The binder covers a mostly helical surface of a DUF6471 domain-containing protein from Burkholderiaceae. This surface runs from a proline-containing loop, across exposed nonpolar side chains, to a helix bearing serines and charged residues.

Target sequence: MSDADPPWAGLASRVVRVVLARKDFSYAQLSEALSSVRVRESERSLASRVSRGRIKLELLLQILSVTGAKIPSLWDEALCASGTWEHRASAVVAAELSRQPTVTIDELALRMVRLGADLTEKTLASHLSRGTLSLPEFLQCLVALGSSSLERYVDYEDLIAAVQVTNNAQVE

Starting binder: SLAEKFYEAFTKMSDEEIIETIKNAEKAHAEFVENSSDLDDDEVVEAYLAYQKLRNAALIVLQEHAQQ

This is the structural model for those sequences.
């Protein structure tokens, strides 16, 4: 897995920081709360990963759960499912894909590559099946699908900034 | 093609039958992935792509019914 493009890693960091700010959670409180979903990560390690945007979608979902943050209604069934957090991450992306059933995985991978993702259809399919998509990749996926599911935590300015940086390196 | 075969099959089903088929396929795929911890990625990818073709065909038929 290559490093995420800087604007998308920065956007992933911002999503988490907005969630925490809205719930008035410190990283110390988050570290303690995450033990309830069997995530054993120190306050300093969490702060480091969040600041760098080195976050899997799975971890965002765990954070939303333990902080009581609002989730899109589209994700309700996926997050109510019993099973691993990887399975829930896979189900969240499946819910997003269900809104655009004419978009094949091949086409989604192409759109995500245009947004700076470093992946193939095979790698994307593996991530989608196993629930191992990174948060930067998930954000690229949402933009590629035209989804507004994270609009509570990512505003239009943030999306424009990431797209503008991607366009500066653009092939199209 | 597999996608065309799924589509044709779903056009002959009620919405309730289509929805049940999606739920069963989703459960089966989740169980496959859970039981494939020492995975050949090629097998997981092939299974996922087939599952997505089934799901997409079903959703397209459901959308067409809703627009009628």
């Amino acid at each position: 897995m290559s490093d995420a493009d800087p604007p998308w890693a920065g956007l992933a960091s911002r999503v988490v920081r907005v969630v925490l700010a809205r719930k008035d959670f410190s990283y110390a409180q988050l570290s303690e709360a995450l033990s309830s979903v069997r995530v054993r990560e120190s306050e300093r390690s969490l702060a480091s990963r969040v600041s760098r945007g080195r976050i899997k979608l799975e971890l965002l979902l765990q954070i939303l759960s333990v902080t009581g943050a609002k989730i899109p209604s589209l994700w309700d069934e996926a997050l109510c499912a019993s099973g691993t957090w990887e399975h829930r991450a896979s189900a969240v992306v499946a819910a997003e894909l269900s809104r655009q059933p004419t978009v094949t995985i091949d086409e989604l991978a192409l759109r995500m590559v245009r947004l700076g993702a470093d992946l193939t259809e095979k790698t994307l399919a593996s991530h989608l099946s196993r629930g191992t998509l990174s948060l930067p990749e998930f954000l690229q996926c949402l933009v590629a699908l035209g989804s507004s599911s994270l609009e509570r935590y990512v505003d239009y300015e943030d999306l424009i900034a990431a797209v503008q940086v991607t366009n500066n390196a653009q092939v199209e | 093609s597999l996608a065309e075969k799924f589509y044709e099959a779903f056009t002959k089903m009620s919405d309730e039958e289509i929805i049940e088929t999606i739920k069963n396929a989703e459960k089966a795929h989740a169980e496959f992935v859970e039981n494939s911890s020492d995975l050949d990625d090629d097998e997981v990818v092939e299974a996922y792509l087939a599952y997505q073709k089934l799901r997409n065909a079903a959703l397209i038929v459901l959308q067409e019914h809703a627009q009628q």

All structures and binding outcomes here are computer predictions, not measurements. Residues numbered up to 68 below are the binder's, and higher numbers are the target's. Each variant is compared with the parent sequence, the best design so far.

## Variant 1

Binder V33 grazes target S129 and R130, S36 has no steady contact, and Q52 packs against I105. What do V33H, S36W and Q52H do together?

Result: Predicted binding is greatly reduced, and the parent stays. The model cannot place the binder reliably. The new rings may crowd the interface, but none can be singled out.

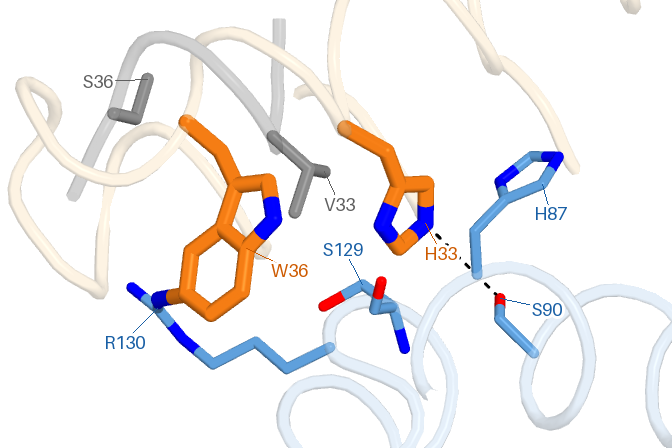
V33H and S36W near target H87, S90, S129 and R130, with old side chains gray, new ones orange and target residues blue. Dashes in these pictures mark polar contacts in a single prediction; the text counts only contacts that most of the models share.

## Variant 2

V45, on the binder's third helix, rests against K122, A125 and S126. How does V45A fare?

Result: It is expected to be a stronger binder and becomes the parent. A45 contacts only K122, and the D41–S126 hydrogen bond and D42–K122 salt bridge disappear. These losses do not explain the gain, though a smaller side chain may let the helices settle together more comfortably.

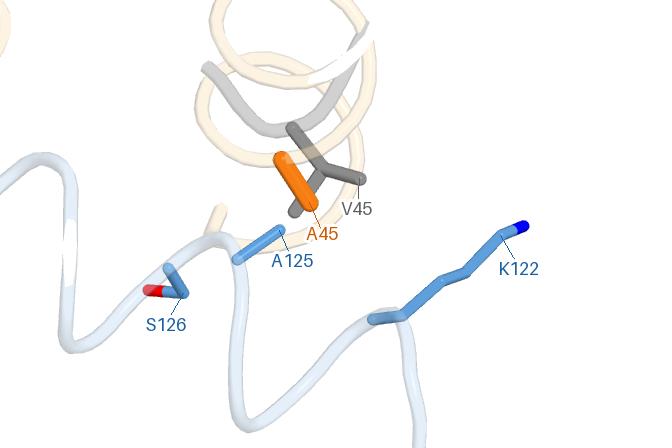
V45A beside target K122, A125 and S126.

## Variant 3

V33 now packs against S129, D42 brushes K122, and L59 lies on S98 and P101. What follows from V33A, D42E and L59F?

Result: The calculation disfavors the combination, which is dropped. E42 forms a salt bridge with K122 and F59 keeps leucine's partners, but A33 hardly reaches S129. R55 trades its hydrogen bond to S98 for one to the A94 backbone. Poorer fit at 33 or 59 may outweigh the new bonds.

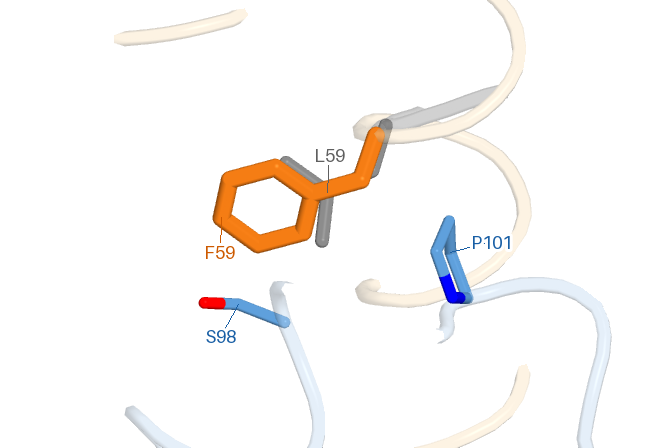
L59F beside target S98 and P101.

## Variant 4

The backbone of L39, in a binder loop, hydrogen-bonds to R130. A45 touches K122, and Y48 lies across I105, A125, L128 and S129. What about L39D, A45V and Y48F?

Result: The parent stays, as this variant is far less likely to bind, by the model. F48 keeps tyrosine's partners and V45 regains the starting contacts. D39 loses hold of R130, although D38 gains a salt bridge to it. Undoing V45A probably contributes, and the other changes may add to the cost.

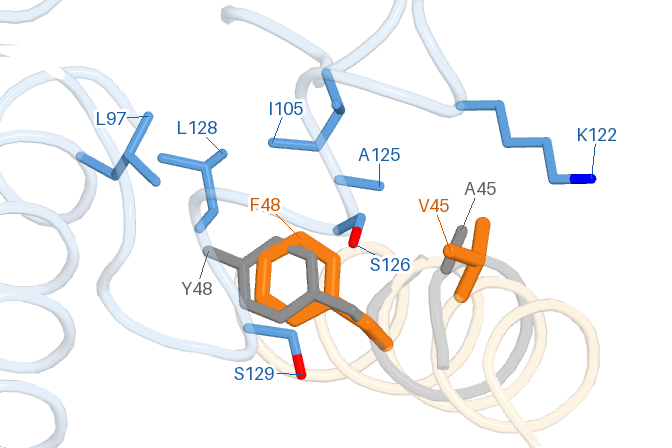
Y48F and A45V with target L97, I105, K122, A125, S126, L128 and S129.

## Variant 5

L49 packs against I105, E121 and A125. Does L49I make a difference?

Result: Predicted binding is essentially unchanged, and leucine is kept. I49 holds E121 and A125 but loses I105, suggesting that this contact is dispensable for a nonpolar residue of the same size.

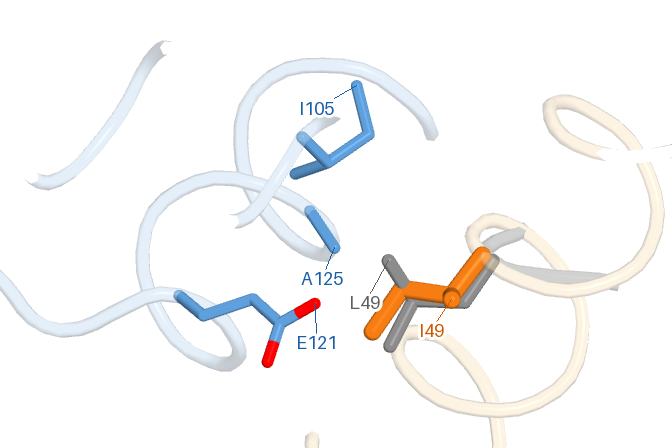
L49I among target I105, E121 and A125.

## Variant 6

L59 sits against S98 and the ring of P101. How does the model respond to L59D?

Result: The change is predicted to be damaging and is discarded. D59 touches the same residues, while R55 loses its hydrogen bond to S98. A carboxylate is probably a poorer cover than leucine for the nonpolar proline.

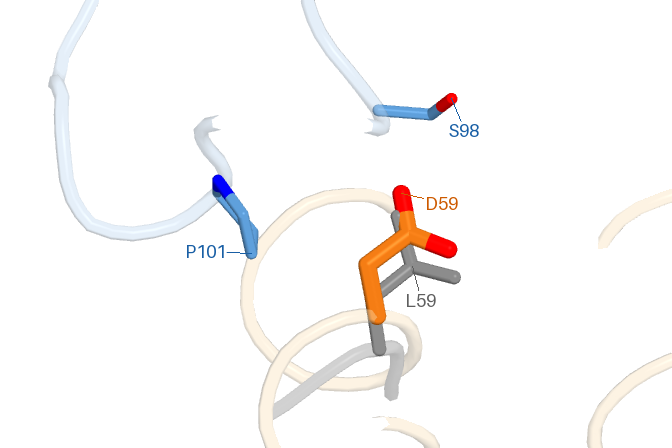
L59D next to target S98 and P101.

## Variant 7

V44 leans on R130. What happens with V44W?

Result: This is expected to be a much weaker binder, so valine stays. No dependable binding arrangement emerges, plausibly because tryptophan's large ring has no room beside R130.

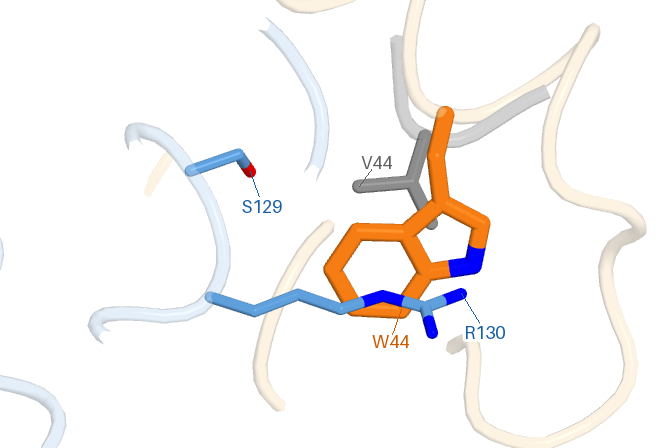
V44W near target S129 and R130.

## Variant 8

Q52 lies against I105, midway along the interface. What is the effect of Q52M?

Result: Predicted binding is improved, and M52 is carried forward. It reaches L97 as well as I105, while R55 gains packing on A94 and a hydrogen bond to its backbone. Flexible, nonpolar methionine likely suits this hydrophobic patch better than an amide does.

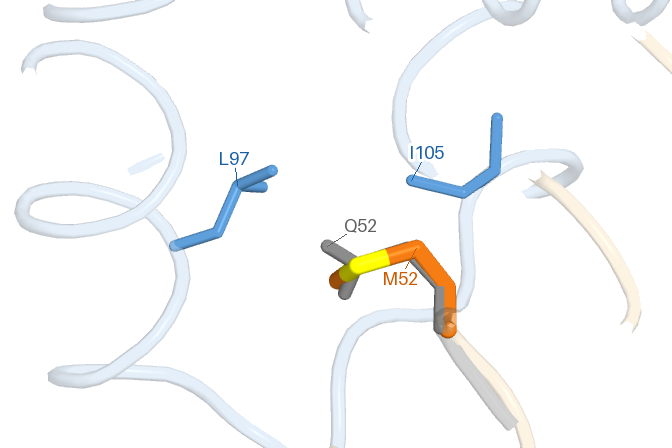
Q52M with target L97 and I105.

## Variant 9

I19 has no steady target contact, the L39 backbone bonds to R130, and R55 packs on A94 and bonds to its backbone. How do I19K, L39V and R55K fare?

Result: The calculation favors the set, and all three enter the parent sequence. K19 makes no steady contact, V39 keeps the backbone bond, and K55 only skims A94. S36 gains a backbone hydrogen bond to R130, so a better-seated loop may help, but no single change can be credited.

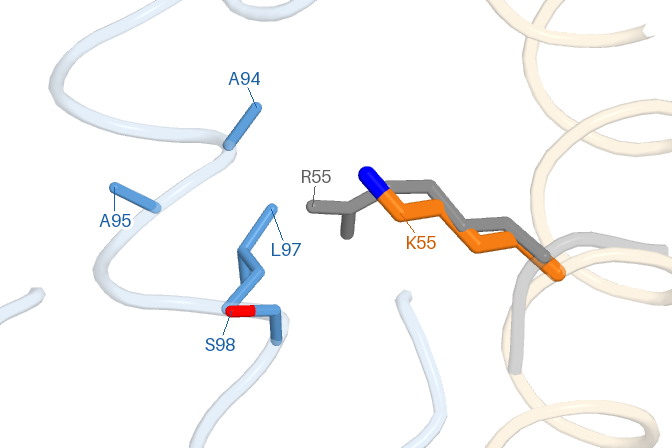
R55K near target A94, A95, L97 and S98.

## Variant 10

D42 grazes K122, E46 forms a salt bridge with it, and L49 contacts I105, E121 and A125. What comes of D42T, E46H and L49F?

Result: The trio is predicted to be severely damaging and is set aside. The binder's placement becomes uncertain. Removing acids near K122 could be responsible, as could the added bulk at 49.

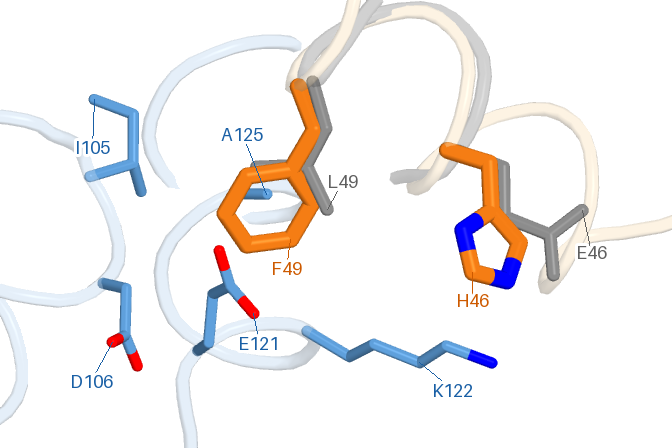
L49F and E46H, laid onto the earlier design's pose, with target I105, D106, E121, K122 and A125.

## Variant 11

K55 makes only glancing contact with A94. Does K55Q matter?

Result: Predicted binding is sharply reduced, so lysine stays. Q55 touches A94 just as lightly, leaving the drop unexplained by contacts. The positive charge shared by lysine and arginine may matter here.

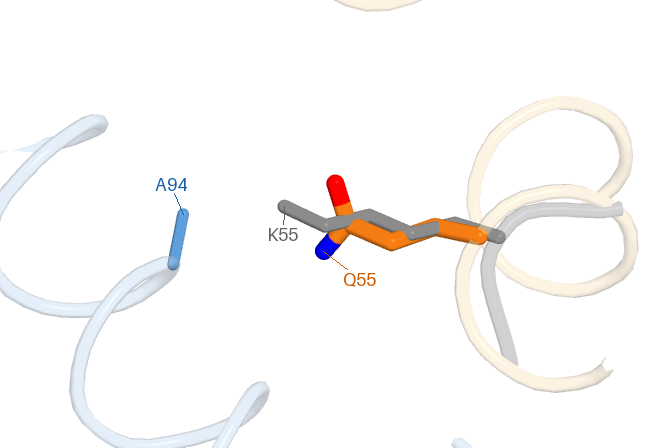
K55Q beside target A94.

## Variant 12

L59 still covers S98 and P101. What does L59E do?

Result: The variant is less likely to bind, by the model, and is not kept. E59 retains the packing, and both it and K55 hydrogen-bond to S98, but N56 loses its bond to the P101 backbone. As with aspartate, charge beside the proline seems costly.

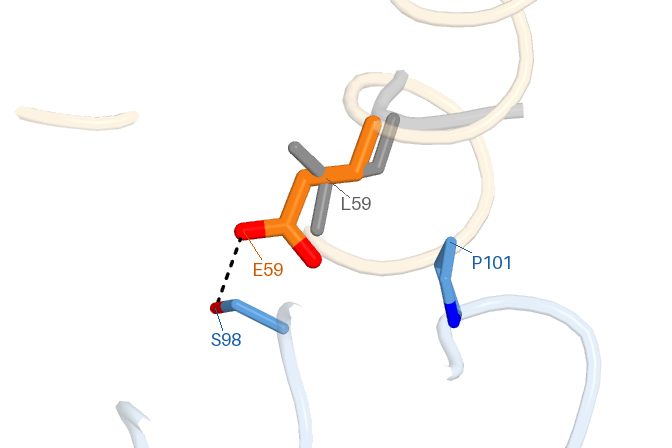
L59E against target S98 and P101.

## Variant 13

A30 brushes H87, the V39 backbone bonds to R130, and L59 rests on S98 and P101. How do A30T, V39N and L59E combine?

Result: A weaker binder is expected, and the parent stands. T30 still only brushes H87, and E59 again bonds to S98. Positions 36 and 39 lose backbone bonds to R130 while S37 gains one, and V33 leaves S129. L59E, disfavored alone, may account for the decline.

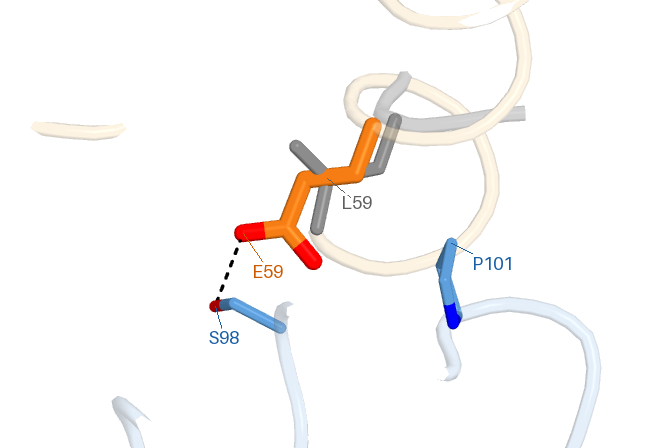
L59E with target S98 and P101.

## Variant 14

S36 hydrogen-bonds to R130 through backbone and side chain, D40 grazes R130, and L49 meets I105, E121 and A125. What follows from S36D, D40Y and L49M?

Result: The set is strongly disfavored by the calculation and is dropped. D36 loses steady contact despite a charge complementary to arginine, and Y40 adds little. M49 misses I105, and V33 leaves S129. Since L49I lost I105 harmlessly, the disturbed loop is a likelier cause.

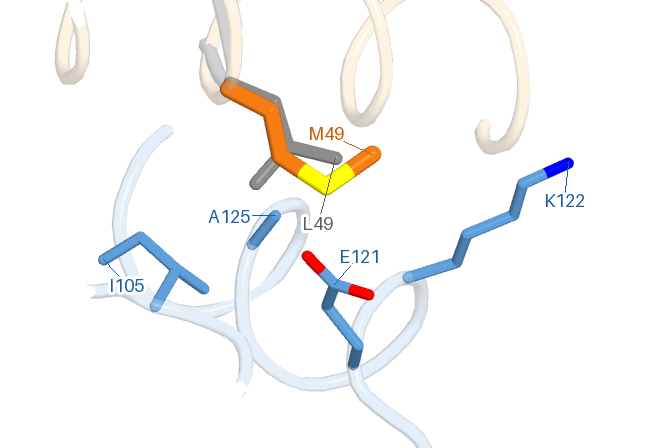
L49M near target I105, E121, K122 and A125.

## Variant 15

V44 packs against R130, E46 pairs with K122, and K55 skims A94. What about V44A, E46I and K55S?

Result: Predicted binding is greatly reduced, leaving the parent in place. A44 still touches R130, but I46 and S55 have no steady contacts. V33 and S36 lose their partners, while D40, D41 and D42 gain contacts. Losing the charges at 46 and 55 may contribute.

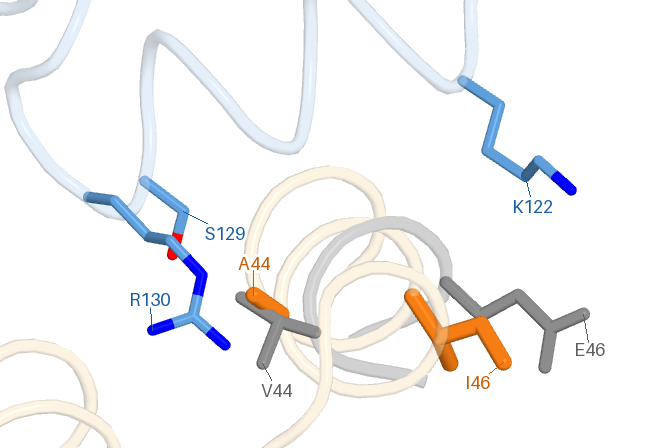
V44A and E46I with target K122, S129 and R130.

## Variant 16

V33 rests on S129, D41 forms a salt bridge with R130, and V44 packs against that arginine. How do V33E, D41E and V44S fare?

Result: By the model, binding is far less likely, and none is retained. No reliable complex is found. Polar replacements for the valines may strip away packing, and the longer acid may sit differently against R130.

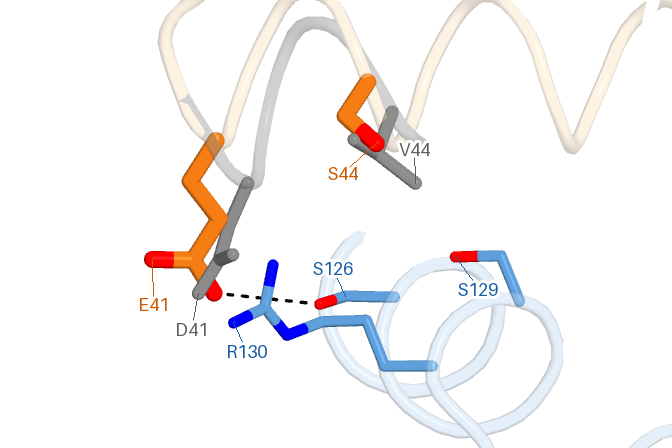
D41E and V44S near target S126, S129 and R130.

## Variant 17

V33 touches S129, A45 now meets K122, A125 and S126, and Y48 spans I105, A125, L128 and S129. What do V33Y, A45M and Y48M do?

Result: Together they are predicted to be highly damaging, so the parent stays. The model gives no trustworthy placement. Methionine may overfill the space where alanine outdid valine, though losing the ring at 48 or enlarging 33 could also matter.

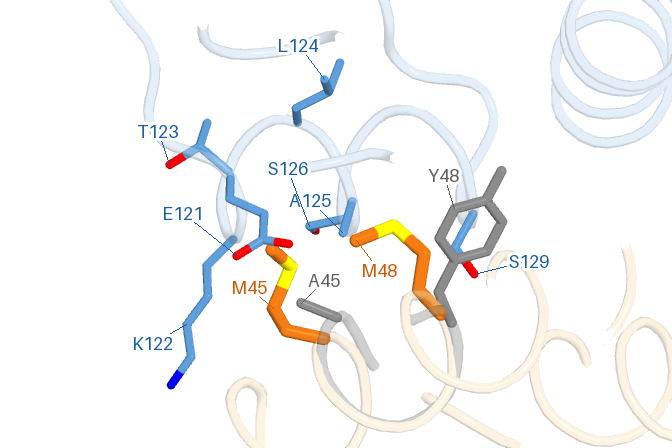
Y48M and A45M, laid onto the earlier design's pose, with target E121, K122, T123, L124, A125, S126 and S129.

## Variant 18

I60 packs against P101 and T102 in the target's loop. What is the effect of I60K?

Result: The calculation disfavors it, and isoleucine stays. K60 touches the same residues, so the contacts offer no explanation. A branched, nonpolar side chain may simply cover them better.

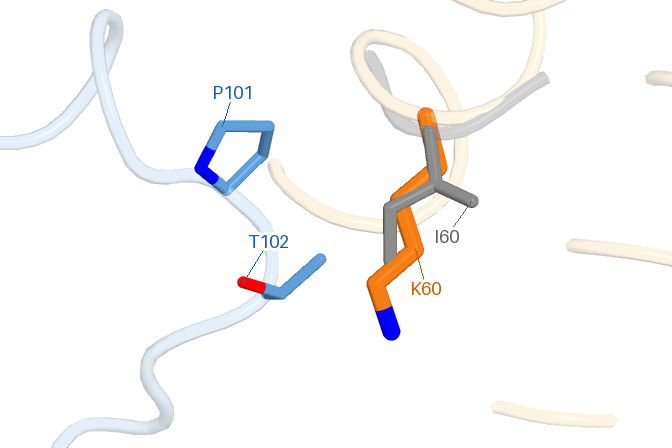
I60K beside target P101 and T102.

## What the target wants

The best design is variant 9, carrying I19K, L39V, V45A, Q52M and R55K. It is expected to be a much stronger binder than the start, and its interface is modelled with confidence.

Final binder: SLAEKFYEAFTKMSDEEIKETIKNAEKAHAEFVENSSDVDDDEVAEAYLAYMKLKNAALIVLQEHAQQ

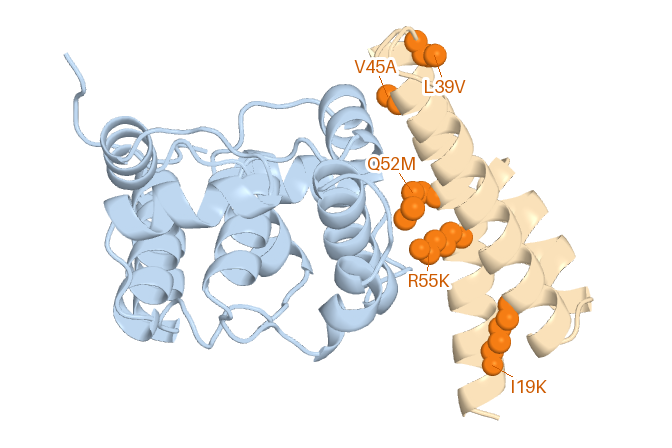
The final complex, with the target pale blue, the binder pale orange and side chains that differ from the start as orange spheres.

The predictions favor a closely fitting, largely nonpolar face on the binder's third helix. That means small alanine at 45 against K122, A125 and S126, leucine or isoleucine at 49, and methionine at 52 over L97 and I105. Y48 spans the center, though it was never changed alone. At the target's loop, nonpolar L59 and I60 cover P101, alongside Q63 and a hydrogen bond from N56.

At the other end, the favored design meets S129 with H29 and V33. It surrounds R130 with compact V44, acidic D41 and hydrogen bonds from S36 and V39, while acidic E46 pairs with K122. Lysine is strongly preferred to glutamine at 55, despite little direct contact.

The predictions argue against bulk at 44 or 45, acids at 59 and lysine at 60, and less directly against disturbing the binder loop beside R130. Added hydrogen bonds or salt bridges do not reliably improve predicted binding.